Designing a minibinder against a DinB-like protein

The target was a DinB-like domain-containing protein from Chloroflexota.

Target sequence: MILVVAEAKEQFMSIPVEGQKDQLINNLERVRNDLIDAATSLSSDKRDEVFLGVWNVQHLIAHLIGWDHTNIRAAKDVLADQLPQFYAHHDRDWRTYNAELVAKYLQDNWDGLLSAAADSHHQLMAFLREIPAEEFDRDRGIRFRGWKVTIARLLQAEAEDEATHAKQVTDFRQRIEGQVQHRDGPVG

Starting binder: MLAITRAWLATNDDDSPAGLALADYFGPHSQVVINYVRENSKTRPLREVVRELLADRMDPEEIERFLA

Computed backbone of the complex, before any changes:
């Protein structure tokens, strides 16, 4: 047990870096799968119904595609010791930035939209897997107004956003299904 | 910036001048700040909540500059 603890300590110092990359990649895959599953669980007649500000589920999927490409470029910028370019694009109104991404990637063909999202996700994941684990949270001195910027922190923000969106789609679906139930009083 | 954060929290209006000033300052990170402060400042001093939020995200000197 003592010898195992000593070797585990050395592996622990090495594994946390590799484990951090693996956890972030696995988390990104999980949240993307959850969001796509929630979106595809909606009946086709609900795909055009707005439920999130001015967005329907097709807008959300276009948003995912846009951020897959934005995050690939951002990770390349970080590896080149540069502040990701999207920080400079709209320094005041990030809702406008997202709306421009939606406008760029939105399409009327549902299967085409899903296929485009799978393609962009695959591109991001393939790119991230090629990056050495020690580079993910390496502090290169990149700051935006004091905020530390690393690949890992960008990815964690993406994963949190997608987890939130998966919950929003699921809540929307449950709300619609509750409307079909129509009985609103508690039995107790 | 603490005073601006306090002004925003008092109105709870993200489109107010204070809310827009926070969004401009934090850029793409502004939603993280807004969500955390709104959630955690109901029962806790704002300075503590902001310091807690920024502790892992900014260098200590930048945090104290923000809180000044």
């Amino acid at each position: 047990m003592i010898l195992v603890v000593a070797e585990a300590k050395e592996q622990f110092m090495s594994i946390p870096v590799e484990g951090q990359k693996d956890q972030l990649i696995n988390n990104l895959e999980r949240v993307r799968n959850d969001l796509i599953d929630a979106a595809t669980s909606l009946s086709s007649d609900k795909r055009d119904e707005v439920f999130l500000g001015v967005w329907n589920v097709q807008h959300l999927i276009a948003h995912l595609i846009g951020w897959d490409h934005t995050n690939i470029r951002a990770a390349k910028d970080v590896l080149a010791d540069q502040l990701p370019q999207f920080y400079a694009h709209h320094d005041r109104d990030w809702r406008t930035y997202n709306a421009e991404l939606v406008a760029k990637y939105l399409q009327d063909n549902w299967d085409g939209l899903l296929s485009a999202a799978a393609d962009s996700h695959h591109q991001l994941m393939a790119f991230l897997r090629e990056i050495p684990a020690e580079e993910f949270d390496r502090d290169r001195g990149i700051r935006f107004r004091g905020w530390k910027v690393t690949i890992a922190r960008l990815l964690q923000a993406e994963a949190e956003d997608e987890a939130t969106h998966a919950k929003q789609v699921t809540d929307f679906r449950q709300r619609i299904e509750g409307q079909v139930q129509h009985r609103d009083g508690p039995v107790g | 910036m603490l005073a601006i954060t306090r002004a925003w929290l008092a109105t709870n209006d993200d489109d107010s001048p204070a809310g827009l000033a926070l969004a401009d300052y934090f850029g793409p990170h502004s939603q993280v700040v807004i969500n955390y402060v709104r959630e955690n400042s109901k029962t806790r001093p704002l300075r503590e909540v902001v310091r807690e939020l920024l502790a892992d995200r900014m260098d200590p000197e930048e945090i104290e500059r923000f809180l000044a």

None of these binders was made or assayed, so all structures and binding effects are predictions.

Step 1 was p.Arg57Tyr + p.Met58Phe, at the end of binder helix 4 and in the following loop. Both original residues rested on target Trp147; Arg57 also hydrogen-bonded backbone to backbone with target Lys148, and Met58 touched target Gly146. Predicted binding was sharply reduced, and the starting binder remained the parent, the best design so far. The variant could not be placed reliably. Two aromatic rings may have crowded the site, but neither could be blamed alone.

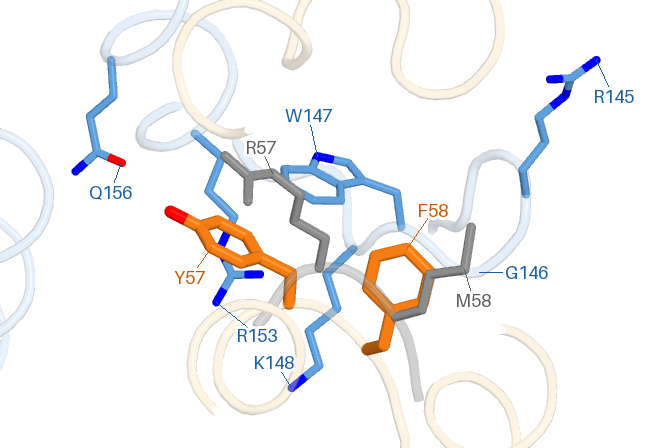
The site of p.Arg57Tyr + p.Met58Phe, with old side chains gray, new ones orange, and target residues, including Gly146, Trp147 and Lys148, blue. The close-ups each come from a single predicted structure, whose polar contacts are dashed; the text goes by what most predictions agree on, which may be fewer bonds.

Step 2, p.Phe26Lys, replaced a helix 2 ring that lay against target Trp147. The variant underperformed in silico. Its position was uncertain, but a charged amine was probably a poor substitute for a hydrophobic contact.

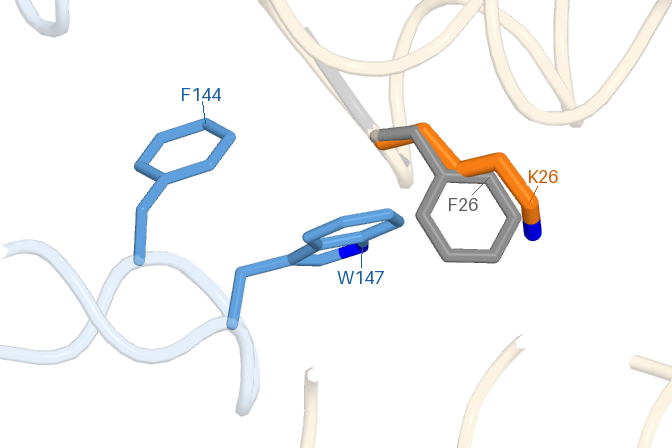
The p.Phe26Lys variant overlaid on the parent's pose, by target Phe144 and Trp147.

In step 3, p.Asp59Phe changed a binder loop residue that formed a salt bridge with target Arg143. The swap was predicted to be harmful. No dependable binding geometry emerged, though losing the charge pair was a plausible cause.

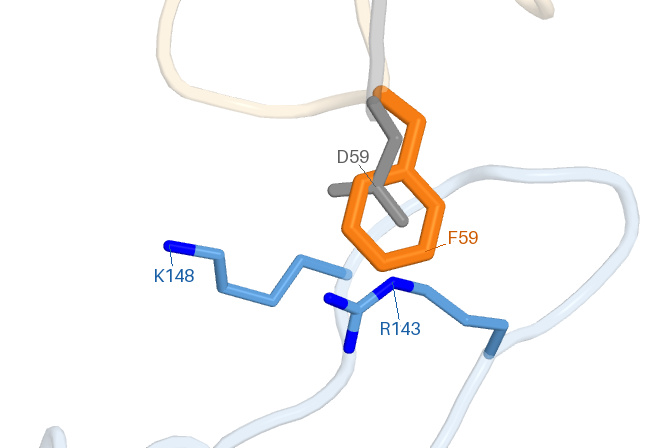
The p.Asp59Phe swap near target Arg143 and Lys148.

Step 4 combined p.Glu39Arg + p.Arg57Asn. Binder Glu39, in helix 3, had no consistent partner, while Arg57 met target Trp147 and the Lys148 backbone. The modelled interaction got much stronger, and this variant became the parent. The binder shifted, with its Arg39 forming a salt bridge to target Glu160 and its Asn57 keeping the old contacts while adding a hydrogen bond to target Arg153. Binder His29 also gained a hydrogen bond to target Trp147. Both swaps plausibly improved charge matching, but their contributions could not be separated.

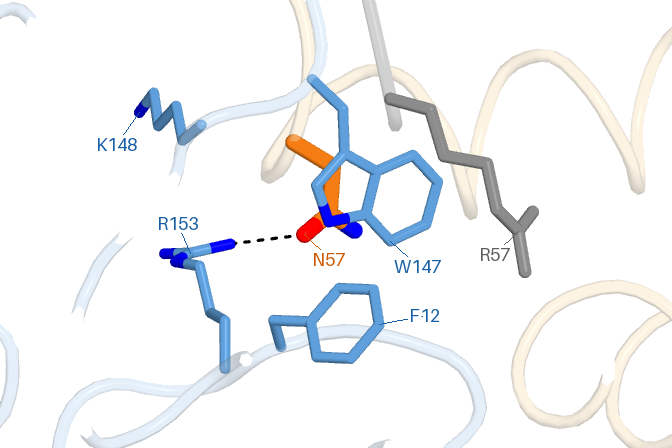
The p.Arg57Asn swap beside target Trp147, Lys148 and Arg153.

Step 5, p.Phe26Leu, returned to the helix 2 residue lying on target Trp147. Predicted binding was improved, and the swap was kept. Leucine preserved that contact, and binder Ala23 gained a backbone hydrogen bond to target Trp94, although helix 3 gave up some packing. A smaller hydrophobic side chain may have let helix 2 settle more comfortably.

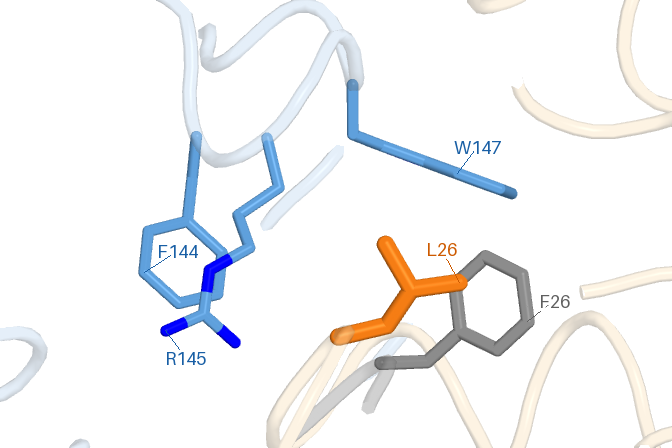
The p.Phe26Leu swap with target Phe144, Arg145 and Trp147.

Step 6 was p.Gln31Arg, in helix 3, where glutamine only grazed target Glu160, Asp161 and Thr164. This variant outperformed the parent in silico and replaced it. Arginine lay against all three and formed a salt bridge with Asp161, so its reach and positive charge probably suited this acidic patch.

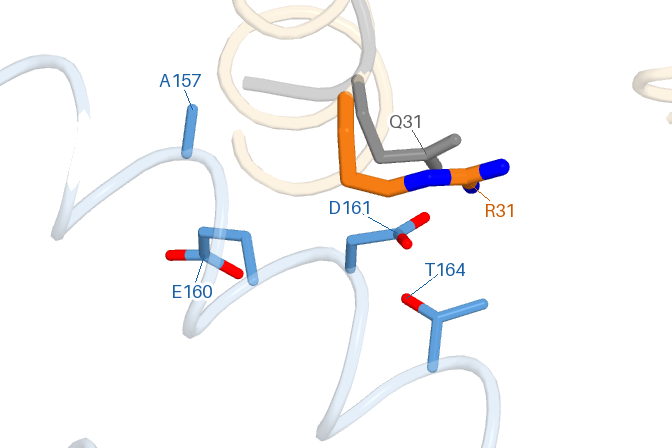
The p.Gln31Arg swap facing target Glu160, Asp161 and Thr164.

In step 7, p.Val32Asn altered the next helix 3 residue, which nestled against target Trp147 and Ala157. The swap was expected to reduce affinity greatly. Asparagine touched target Glu160 instead, and binder His29 lost its packing with target Tyr87 and its hydrogen bond to Trp147. A polar amide apparently could not fill valine's nonpolar niche.

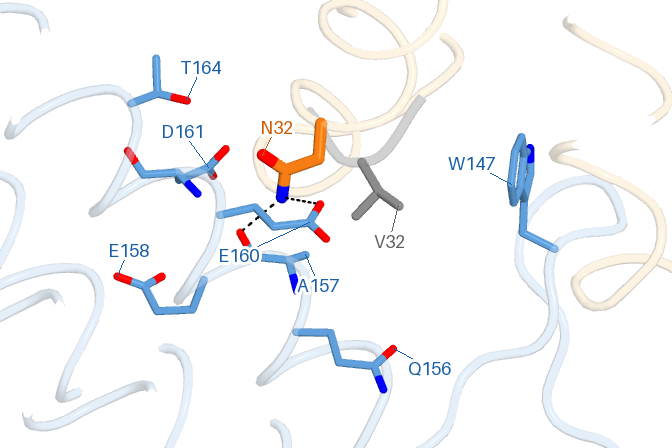
The p.Val32Asn swap among target Trp147, Ala157 and Glu160.

Step 8, p.Leu54Phe, enlarged a helix 4 residue in contact with target Trp147. The modelled interaction became far weaker. Phenylalanine still reached the tryptophan, but binder Asn35 lost its hydrogen bond to the backbone of target Glu160. The bulkier ring may have nudged helix 3 out of place.

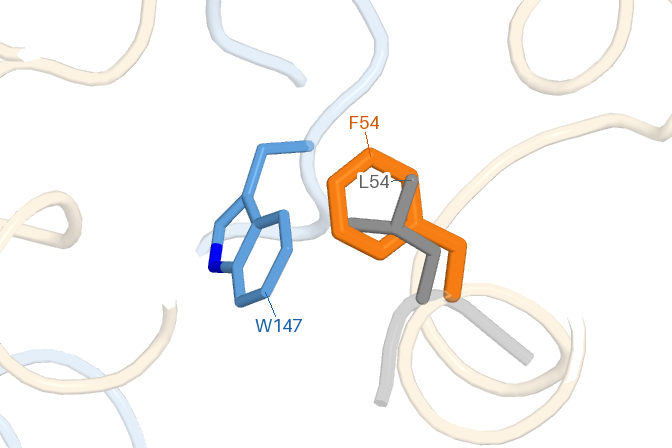
The p.Leu54Phe swap next to target Trp147.

Step 9 applied p.Leu26Arg to the helix 2 leucine on target Trp147. Predicted binding fell steeply. Arginine kept that contact, but binder Ala23, Tyr25 and Val32 lost interactions with target Trp94, Arg145 and Trp147, respectively. As with lysine, a long, charged side chain seemed ill suited to this hydrophobic spot.

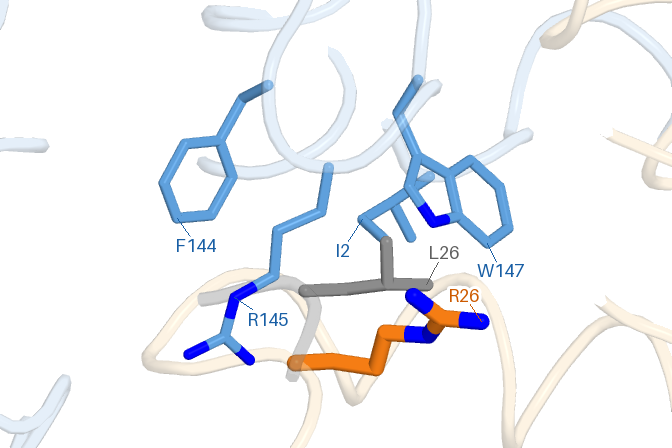
The p.Leu26Arg swap near target Phe144, Arg145 and Trp147.

Step 10 was p.Asp24Asn, in helix 2. The aspartate leaned on target Arg92 and made backbone hydrogen bonds to target Trp94 and Arg145. Predicted binding was essentially unchanged, and the parent was retained. Asparagine kept only the Arg145 bond, suggesting that the charge and the other contacts added little on balance.

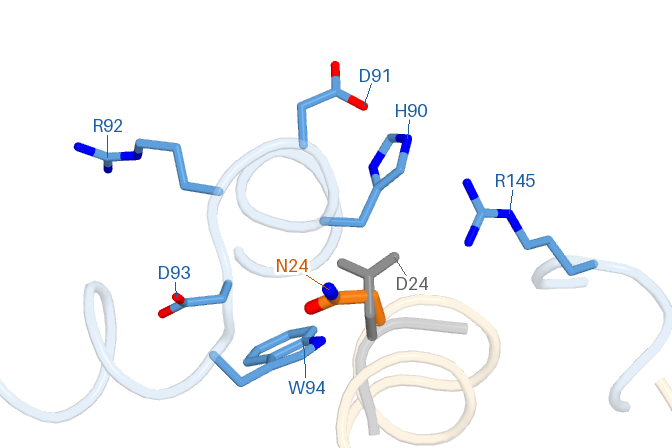
The p.Asp24Asn swap with target Arg92, Trp94 and Arg145.

Step 11 paired p.Ala23Leu + p.Leu26Met in helix 2, where Ala23 bonded through its backbone to target Trp94 and Leu26 touched target Trp147. The pair underperformed in silico. Both contacts survived, and Leu23 even added packing against Trp94, so the contacts did not explain the result.

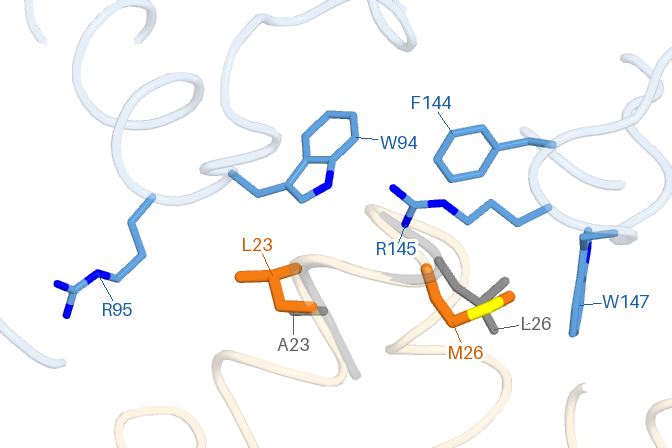
The p.Ala23Leu + p.Leu26Met swaps beside target Trp94 and Trp147.

Step 12 introduced p.Gly27Pro + p.Asn40Arg. Binder Gly27, in a loop, brushed target Trp94 and Phe144, while Asn40 in helix 3 had no lasting target contact. The combination was predicted to be very harmful. Pro27 met target Phe144 and Trp147, and Arg40 formed a salt bridge with target Glu7. However, the binder moved, and its Leu20, Ala23 and His29 lost interactions with target Arg95, Trp94 and Tyr87, respectively. Proline's rigidity or the new charge pair could have driven the shift.

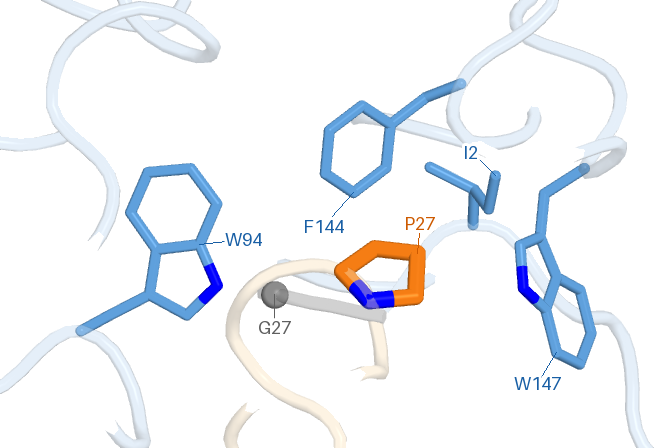
The p.Gly27Pro swap among target Trp94, Phe144 and Trp147.

In step 13, p.Asp59Asn + p.Glu62Lys changed the loop aspartate paired with target Arg143 and a helix 5 glutamate resting on target Gly146. A large drop in affinity was predicted. The variant had no trustworthy placement. Making this region more positive near Arg143 probably hurt, consistent with step 3, though either swap could have contributed.

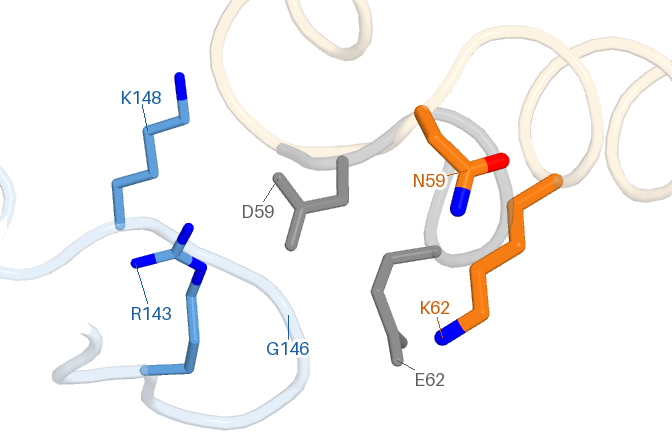
The p.Asp59Asn + p.Glu62Lys variant overlaid on the parent's pose, by target Arg143, Gly146 and Lys148.

Step 14, p.Tyr36Phe, removed the hydroxyl from a helix 3 residue with no persistent hold on the target. The modelled interaction weakened. Phenylalanine found no partner either, and binder Asn35 lost its bond to the backbone of target Glu160, which suggested an indirect effect.

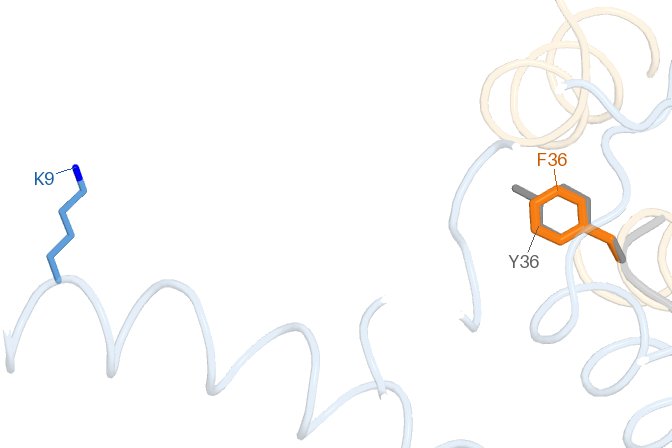
The p.Tyr36Phe swap with target Lys9.

Step 15 was p.Asp56Glu, in helix 4, where aspartate made a salt bridge with target Lys9 and a backbone hydrogen bond to target Arg153. The swap was predicted to be harmless but no real gain, and it was not kept. Glutamate retained only the backbone bond, so the salt bridge was probably dispensable.

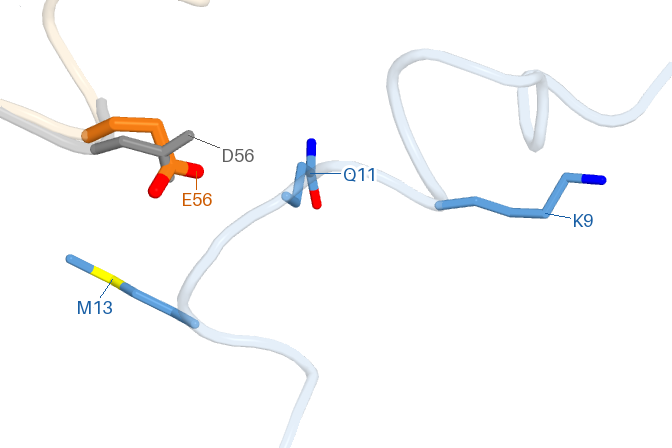
The p.Asp56Glu swap near target Lys9, Gln11 and Met13.

Step 16, p.Arg31Tyr, replaced the helix 3 arginine that lay across target Glu160, Asp161 and Thr164. Predicted binding was reduced. Tyrosine still touched both acids but lost Thr164 and the Asp161 salt bridge, supporting the inference that positive charge mattered here.

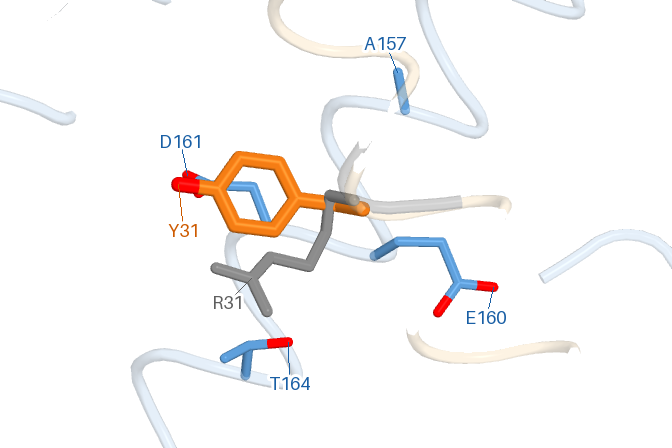
The p.Arg31Tyr swap facing target Glu160, Asp161 and Thr164.

The best design was the parent from step 6, which far outperformed the starting binder in silico and carried p.Phe26Leu + p.Gln31Arg + p.Glu39Arg + p.Arg57Asn.

Final binder: MLAITRAWLATNDDDSPAGLALADYLGPHSRVVINYVRRNSKTRPLREVVRELLADNMDPEEIERFLA

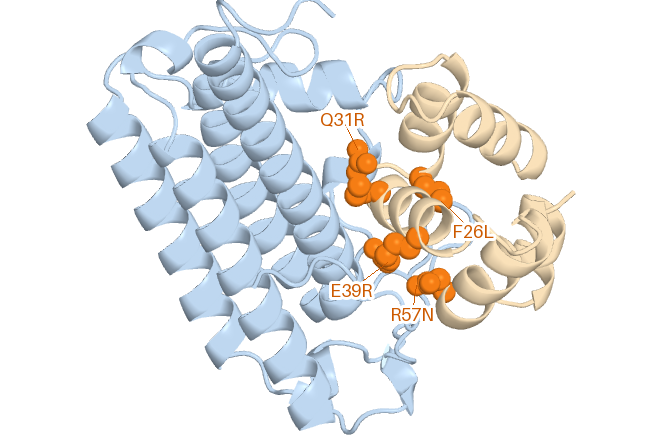
The final complex, with the target pale blue, the binder pale orange and the changed side chains as orange spheres.

Overall, the predictions favored a snug, largely hydrophobic surround for target Trp147, including binder Leu26, Val32, Val33, Leu53, Leu54 and Met58. Binder His29 hydrogen-bonded to target Tyr87 and Trp147, while the helix 2 backbone held target Trp94 and Arg145. Around this core they favored complementary polar groups: binder Arg31 against target Asp161, binder Asp59 against target Arg143, and, as a pair, binder Arg39 and Asn57 against target Glu160 and Arg153.

On the binder, the predictions argued against positive charge at 26, a polar amide at 32, aromatic replacements at 31, 54 or 59, and removing the Tyr36 hydroxyl. Paired aromatics at 57 and 58 fared poorly, as did proline at 27 with arginine at 40, whose new contacts came at the expense of established ones.